Q: The target is a TetR family transcriptional regulator from Geomicrobium: MDKARQRIMKAAEQLFVQKGFNHVSVREVASRAKCSHTSIYVYFKDKHALLEAIAEKPLATLHASLVEANDLYELAERFVTFGLIHRNLYPLIMTTEAQRLDEGINHELNEWRLMLFTELKEKILAENDQSCSMDVARMVFYQLHGMIMTYVTSEETVEELLERLRPLLRHSVRRLCEGEGT

The starting design is a 65-residue minibinder: DDLSDEEIERRARRIADDAFAEFGGFVNLFDFNFFFLSHDFSFGDDDRRIYRLAVEFYREARRRQ

Here is the predicted structure of the unmutated complex.
Amino acid sequence: MDKARQRIMKAAEQLFVQKGFNHVSVREVASRAKCSHTSIYVYFKDKHALLEAIAEKPLATLHASLVEANDLYELAERFVTFGLIHRNLYPLIMTTEAQRLDEGINHELNEWRLMLFTELKEKILAENDQSCSMDVARMVFYQLHGMIMTYVTSEETVEELLERLRPLLRHSVRRLCEGEGT
Amino acid sequence: DDLSDEEIERRARRIADDAFAEFGGFVNLFDFNFFFLSHDFSFGDDDRRIYRLAVEFYREARRRQ
């Protein structure tokens, strides 16, 4: 295990979460990790490579969890649970360089996001006929994303939040699918 | 078996042109991703190559506007 690499990743994650990706420099990361600016470039080409490294394991874990879901409701619950467990990290990995395609692009993050949306599409199609529109998938995602983003600064435990949110999630996911066909 | 480079490029340009017609020059990643998935794609290597090129072609078209 390379302890220097892990220290750098941890320092970068803390800074990205605290200040926002665009406001963090590699020099700040080096200072926080107690290493030289030059030694960071042994491990990471640039700030984007740091973000990709930080996001890889959480996103891979989320994707595997969604693949294992038995239906759309279970997928939705797993997605929200992930976002609440990782509420400090979720905005960073889901929204960085996602607001305008004509600005910076992170292909690795974009592909992870696309893979997550594909699982959503697959569960909707499995529960509905092939005529179910991607508009339903979009509305389901907006709801899950909105629930997570609503509570990113909450100090409530994941268990406290889920106890309140599960009934709402179960009801609303069903309503969105039943409304297909308008 | 696999699509040729020319066919991948042709499909990517079509998706980018269709996205530009749908959204104009202003789209975020989430809207683009759901638009891409509304087409009949499976998750093979060719689909990922088409996605990356479609994003780049869309960005090129926007910069020219």

Where do they meet?

A: The binder's second and third helices and nearby loops cover the target's A98 to N106 loop and helical residues including L114, F117 and F141. All structures and changes in binding here are computed, not measured. Every swap is in the binder, and each mutant is compared with the reference, the best design so far.

Q: How would you describe the impact of L29A on binding?

A: Positive, most likely. Alanine, in the second helix, keeps the backbone hydrogen bond to the target's A98 but gives up leucine's contacts with L101, N110 and R113. A small side chain may fit more easily here. This becomes the reference.

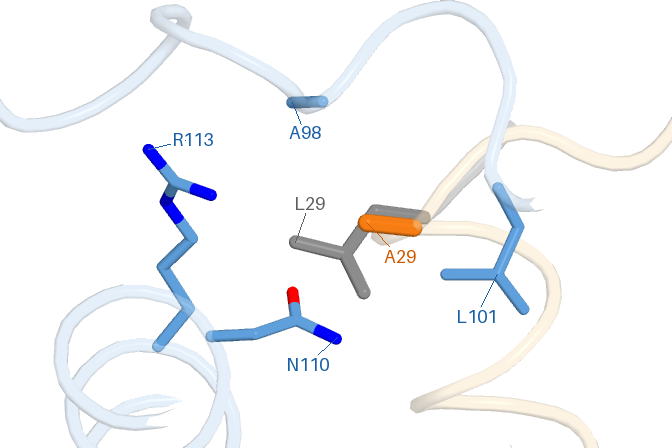
L29A beside target residues A98, L101, N110 and R113, with the old side chain gray, the new one orange and the target blue. Dashes in these pictures mark polar contacts in a single prediction; only those that persist from model to model count as bonds in the text.

Q: With F34Q and R59Y, would you expect a stronger or weaker binder?

A: Much weaker, by prediction. Polar glutamine loses the ring's contacts with the target's L120, A137 and F141. In the third helix, tyrosine touches E103 but loses arginine's hydrogen bond to the L101 backbone. Either swap could be responsible.

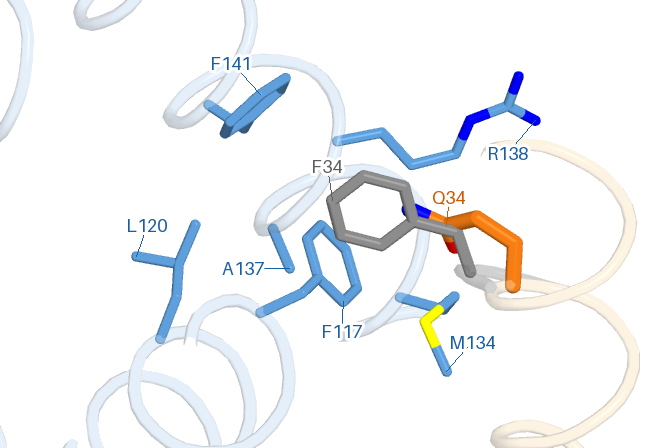
F34Q with target residues F117, L120, M134, A137, R138 and F141.

Q: Is the N33Q and F34V mutant predicted to strengthen or weaken binding?

A: Predicted to weaken it. Glutamine keeps the hydrogen bond to the target's N110 backbone but leaves F117, while valine falls short of L120, A137 and F141. The binder's A29 also shifts its backbone bond to Q99.

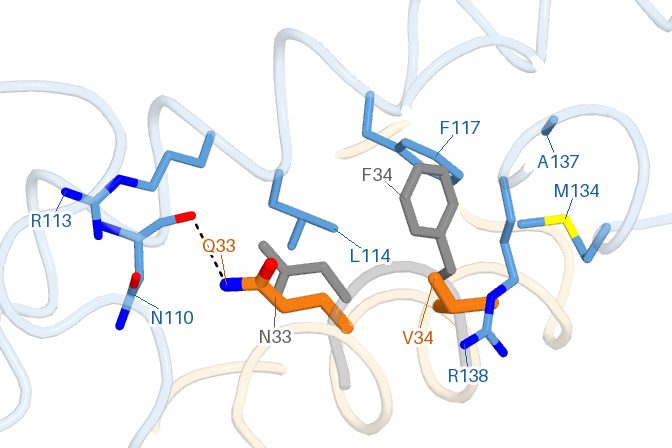
N33Q and F34V near target residues N110, L114, F117, M134 and R138.

Q: Assume N33I and F43S are introduced. Is binding predicted to drop?

A: No, it's predicted to rise. Isoleucine trades the bond to the target's N110 for contact with R113, and plausibly suits the greasy L114 and F117. Serine, in a loop, gives up phenylalanine's contacts with M115 and T118. Both swaps enter the reference, with the credit undivided.

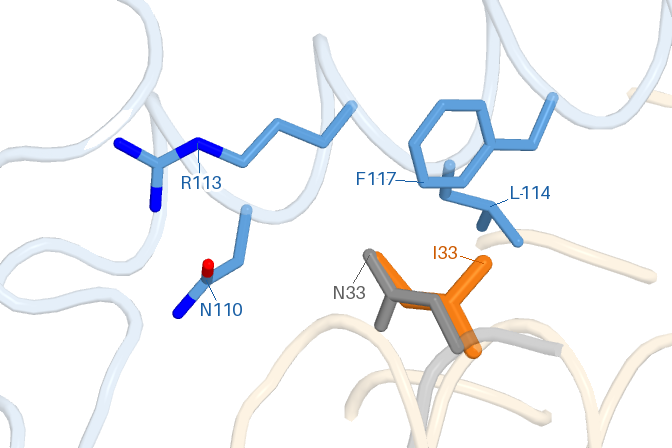
N33I with target residues N110, R113, L114 and F117.

Q: Is V55M an upgrade?

A: No, a predicted downgrade. Methionine keeps valine's contact with the target's L101 and adds H107. The contacts don't explain the loss, though a long, flexible chain may be costly to hold still.

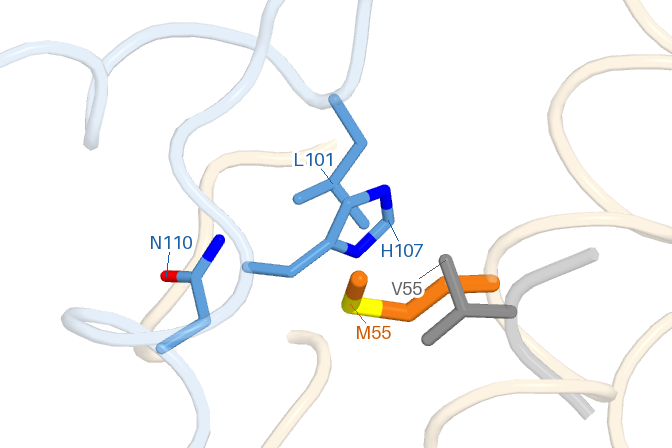
V55M with target residues L101, H107 and N110.

Q: Would you classify F32Y with F34L as affinity-enhancing, affinity-reducing or neutral?

A: Neutral, as modelled. Tyrosine meets the target's L101 as phenylalanine does. Leucine retains F117 and R138 but loses M134, A137 and F141, while the binder's R52 gains a salt bridge to E108. Leucine may be an adequate hydrophobic substitute, or other changes may compensate. The reference stands.

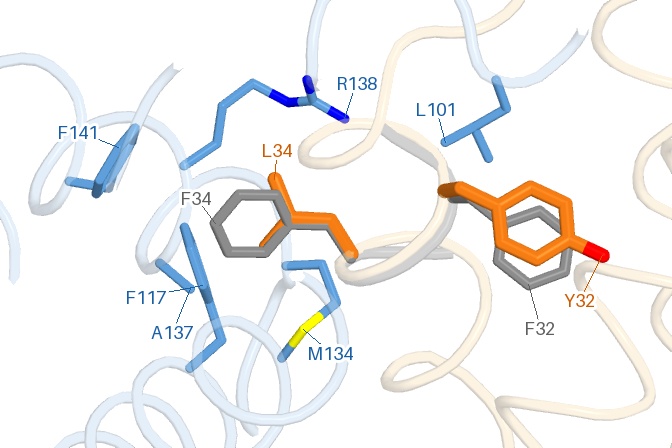
F32Y and F34L near target residues L101, F117, R138 and F141.

Q: What impact does F26W have on binding?

A: Negligible, most likely. Either ring lies against the target's R100, and the larger one finds no new partner from this loop. F26 stays.

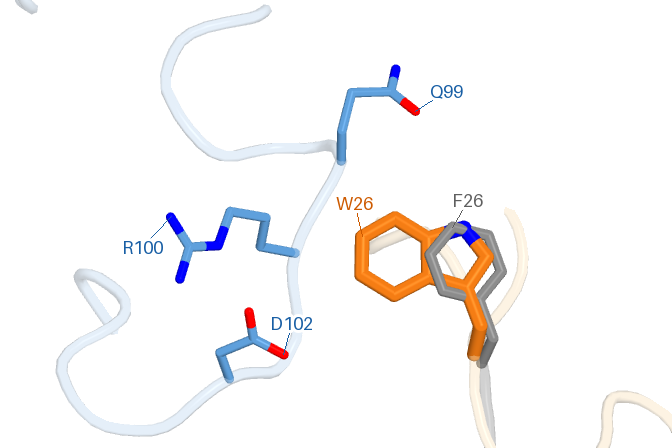
F26W with target residues Q99, R100 and D102.

Q: Would F34N give a stronger or weaker binder?

A: Weaker, the prediction says. Asparagine still touches the target's F117, M134 and R138, but not A137 or F141. Since similarly sized leucine is tolerated alongside F32Y, putting a polar amide in this largely hydrophobic patch is the likely problem.

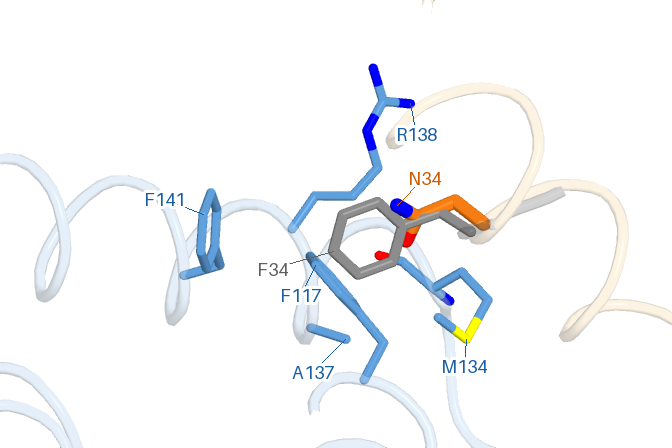
F34N with target residues F117, M134, A137, R138 and F141.

Q: Are S42G and Y51F together predicted to strengthen or weaken binding?

A: Predicted to strengthen it. Phenylalanine keeps tyrosine's contacts with the target's E111 and L114 and adds N110. Neither serine nor glycine at 42 steadily touches the target. Elsewhere, the binder's V27 and Y58 pick up D102. Shedding a hydroxyl or relaxing the loop could each help, and both swaps carry forward.

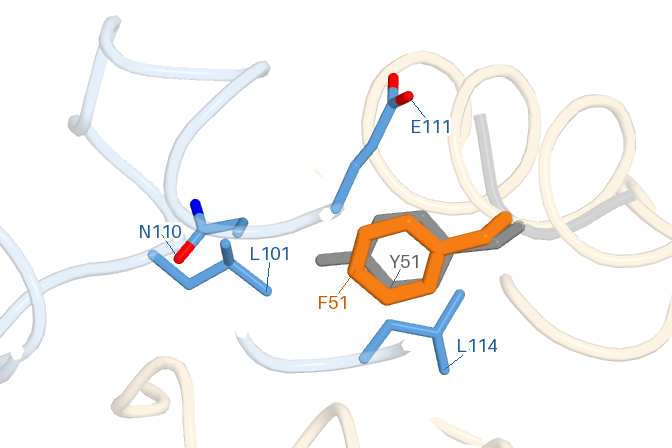
Y51F with target residues L101, N110, E111 and L114.

Q: Suppose D2N and N28D are made. Is binding predicted to drop?

A: Yes, predicted to drop. Position 2 has no lasting target contact either way. Asparagine 28 rests against the target's Q99, whereas aspartate only grazes A98 and Q99. The binder's V27 and R59 also lose hydrogen bonds to the target's loop, perhaps unsettled by the new charge.

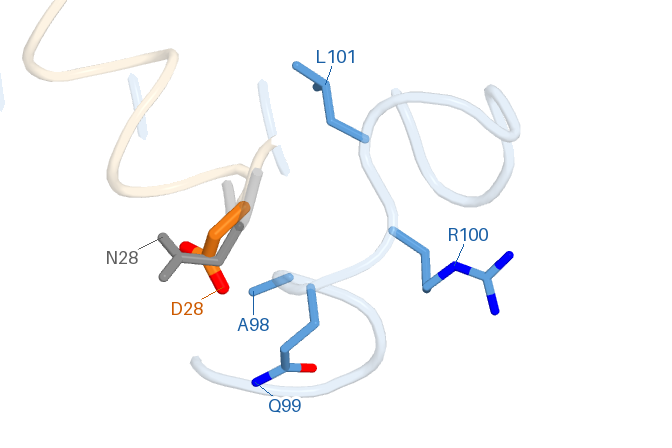
N28D with target residues A98, Q99, R100 and L101.

Q: Is N28D with V55I an upgrade?

A: No, more of a sidegrade in predicted binding. Aspartate keeps the target's Q99 this time, and isoleucine, like valine, touches L101. The binder's R48 gains a salt bridge to E111, while V27 loses its bond to D102. Neither swap is kept from this mutant.

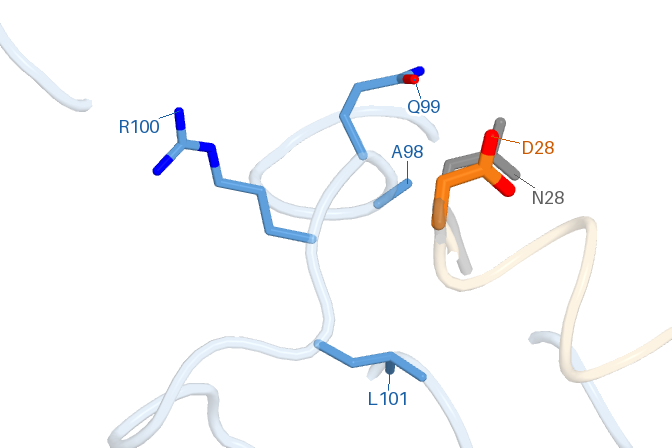
N28D in the mutant with V55I, beside target residues A98, Q99, R100 and L101.

Q: Is N28D with R59L affinity-enhancing, affinity-reducing or neutral?

A: Predicted neutral, so the reference holds. Aspartate again meets the target's Q99. Leucine cannot make arginine's hydrogen bonds to the L101 and G104 backbone, but nestles against L101 and D102, which may compensate.

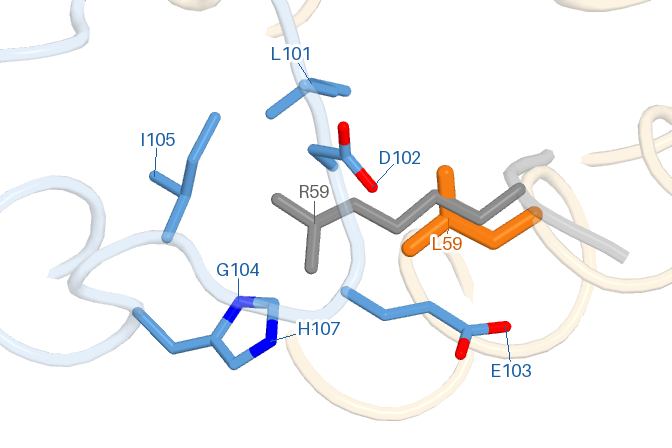
R59L with target residues L101, D102, E103 and G104.

Q: How would you describe the impact of F30Y with R52Q?

A: Negative, most likely. Tyrosine keeps the ring's contacts, adds the target's R113 and hydrogen-bonds to the M94 backbone. Glutamine reduces the salt bridge with E111 to a neutral hydrogen bond. The cost could lie in that lost charge or in a hydroxyl among hydrophobic neighbours.

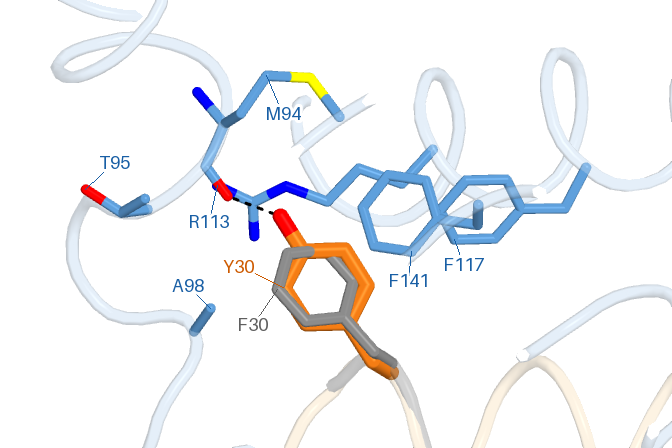
F30Y with target residues M94, A98, R113, F117 and F141.

Q: Would V55I alone give a stronger or weaker binder?

A: Stronger, as computed. Isoleucine keeps the target's L101 and reaches N106, apparently adding bulk without methionine's floppiness. This suggests that N28D masks the benefit when the two are paired. The reference now carries I55.

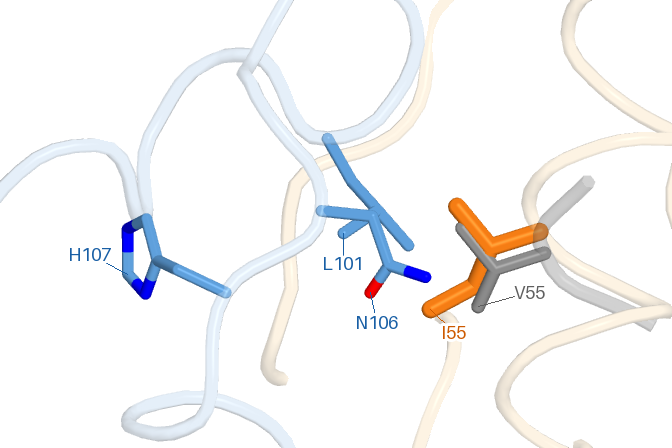
V55I with target residues L101, N106 and H107.

Q: Is D40G predicted to strengthen or weaken binding?

A: Neither; predicted binding stays about the same. Both residues merely brush the target's K121, so this loop's acid seems to contribute little. D40 remains.

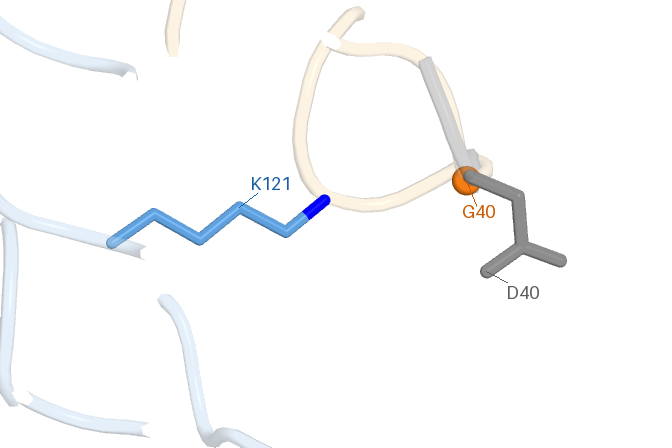
D40G with target residue K121.

Q: Assume G42A is introduced. Is binding predicted to drop?

A: Yes, it's predicted to fall. Glycine skims the target's L114 and T118, while alanine makes no consistent contact. The binder's L37 and F41 lose interactions with K121, and S38 leaves M134. Glycine may permit a loop shape that seats these neighbours.

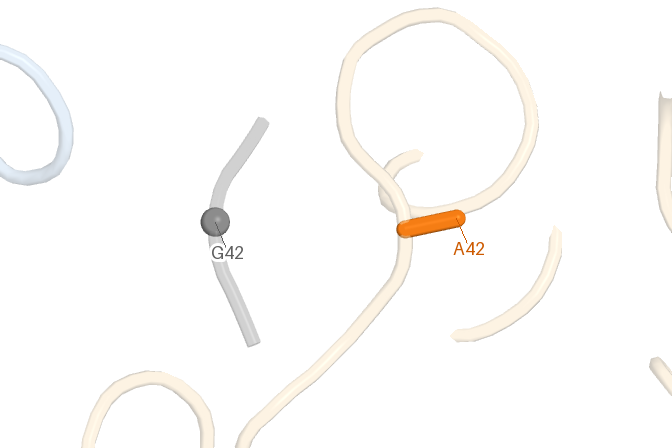
G42A with the earlier binder overlaid on the new pose, and no target residue near enough to draw.

Q: Is A29L with D40H an upgrade?

A: No, it's modelled as a downgrade. Leucine regains the target's N110 and R113, and histidine, like aspartate, hardly meets K121. The binder's V27 and Y58 lose D102. Leucine is the likelier cause given the first mutant, although histidine isn't tested alone.

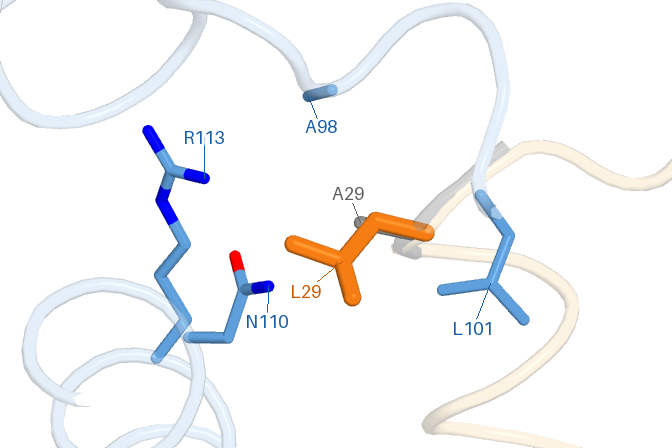
A29L with target residues A98, L101, N110 and R113.

Q: How would you classify S43F: affinity-enhancing, affinity-reducing or neutral?

A: Affinity-reducing, by prediction. In this reference, serine touches the target's L114 and M115 and hydrogen-bonds to T118. Phenylalanine adds contact with E111 but forfeits that bond, and the binder's V27 and R62 lose links to D102 and E103, respectively. A small polar residue seems to fit better.

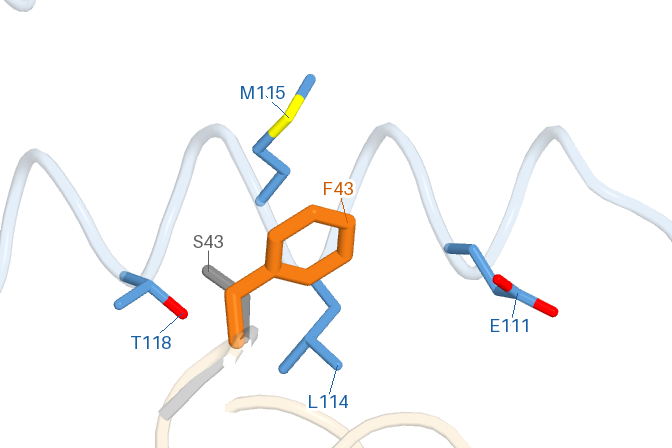
S43F with target residues E111, L114, M115 and T118.

Q: Which design comes out best overall?

A: The one carrying L29A, N33I, S42G, F43S, Y51F and V55I. It is predicted to bind far better than the start, with a confidently modelled interface.

Its sequence is: DDLSDEEIERRARRIADDAFAEFGGFVNAFDFIFFFLSHDFGSGDDDRRIFRLAIEFYREARRRQ

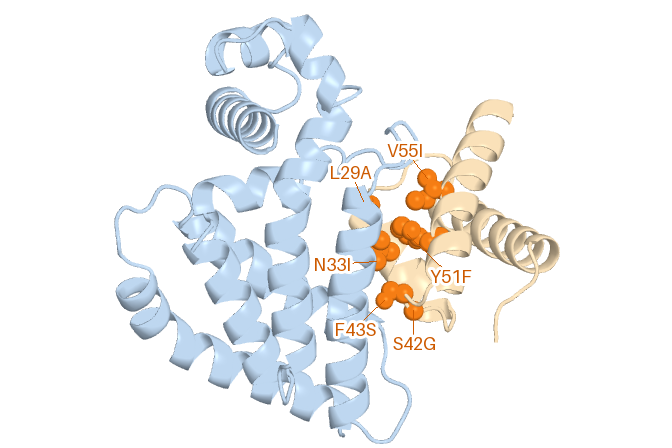
The final complex, with the target pale blue, the binder pale orange and side chains changed from the start as orange spheres.

Q: What does this target want from a binder?

A: The predictions favor a hydrophobic second helix, with binder residues F30, I33, F34 and L37 gathered around the target's F117 and reaching L114 and F141. Beside it, the backbones of the binder's V27 and A29 pair with the target's L101 and A98. The third helix offers F51 to L114 and branched I55 to L101 and N106. Salt bridges join the binder's D31, R52 and R62 to the target's R138, E111 and D102/E103, respectively.

They also favor small residues in the binder: alanine at 29, glycine at 42 and serine at 43. They argue against leucine at 29, a polar amide at 34, alanine at 42, phenylalanine at 43, methionine at 55 and, less firmly, aspartate at 28. Touching more of the target does not by itself improve predicted binding.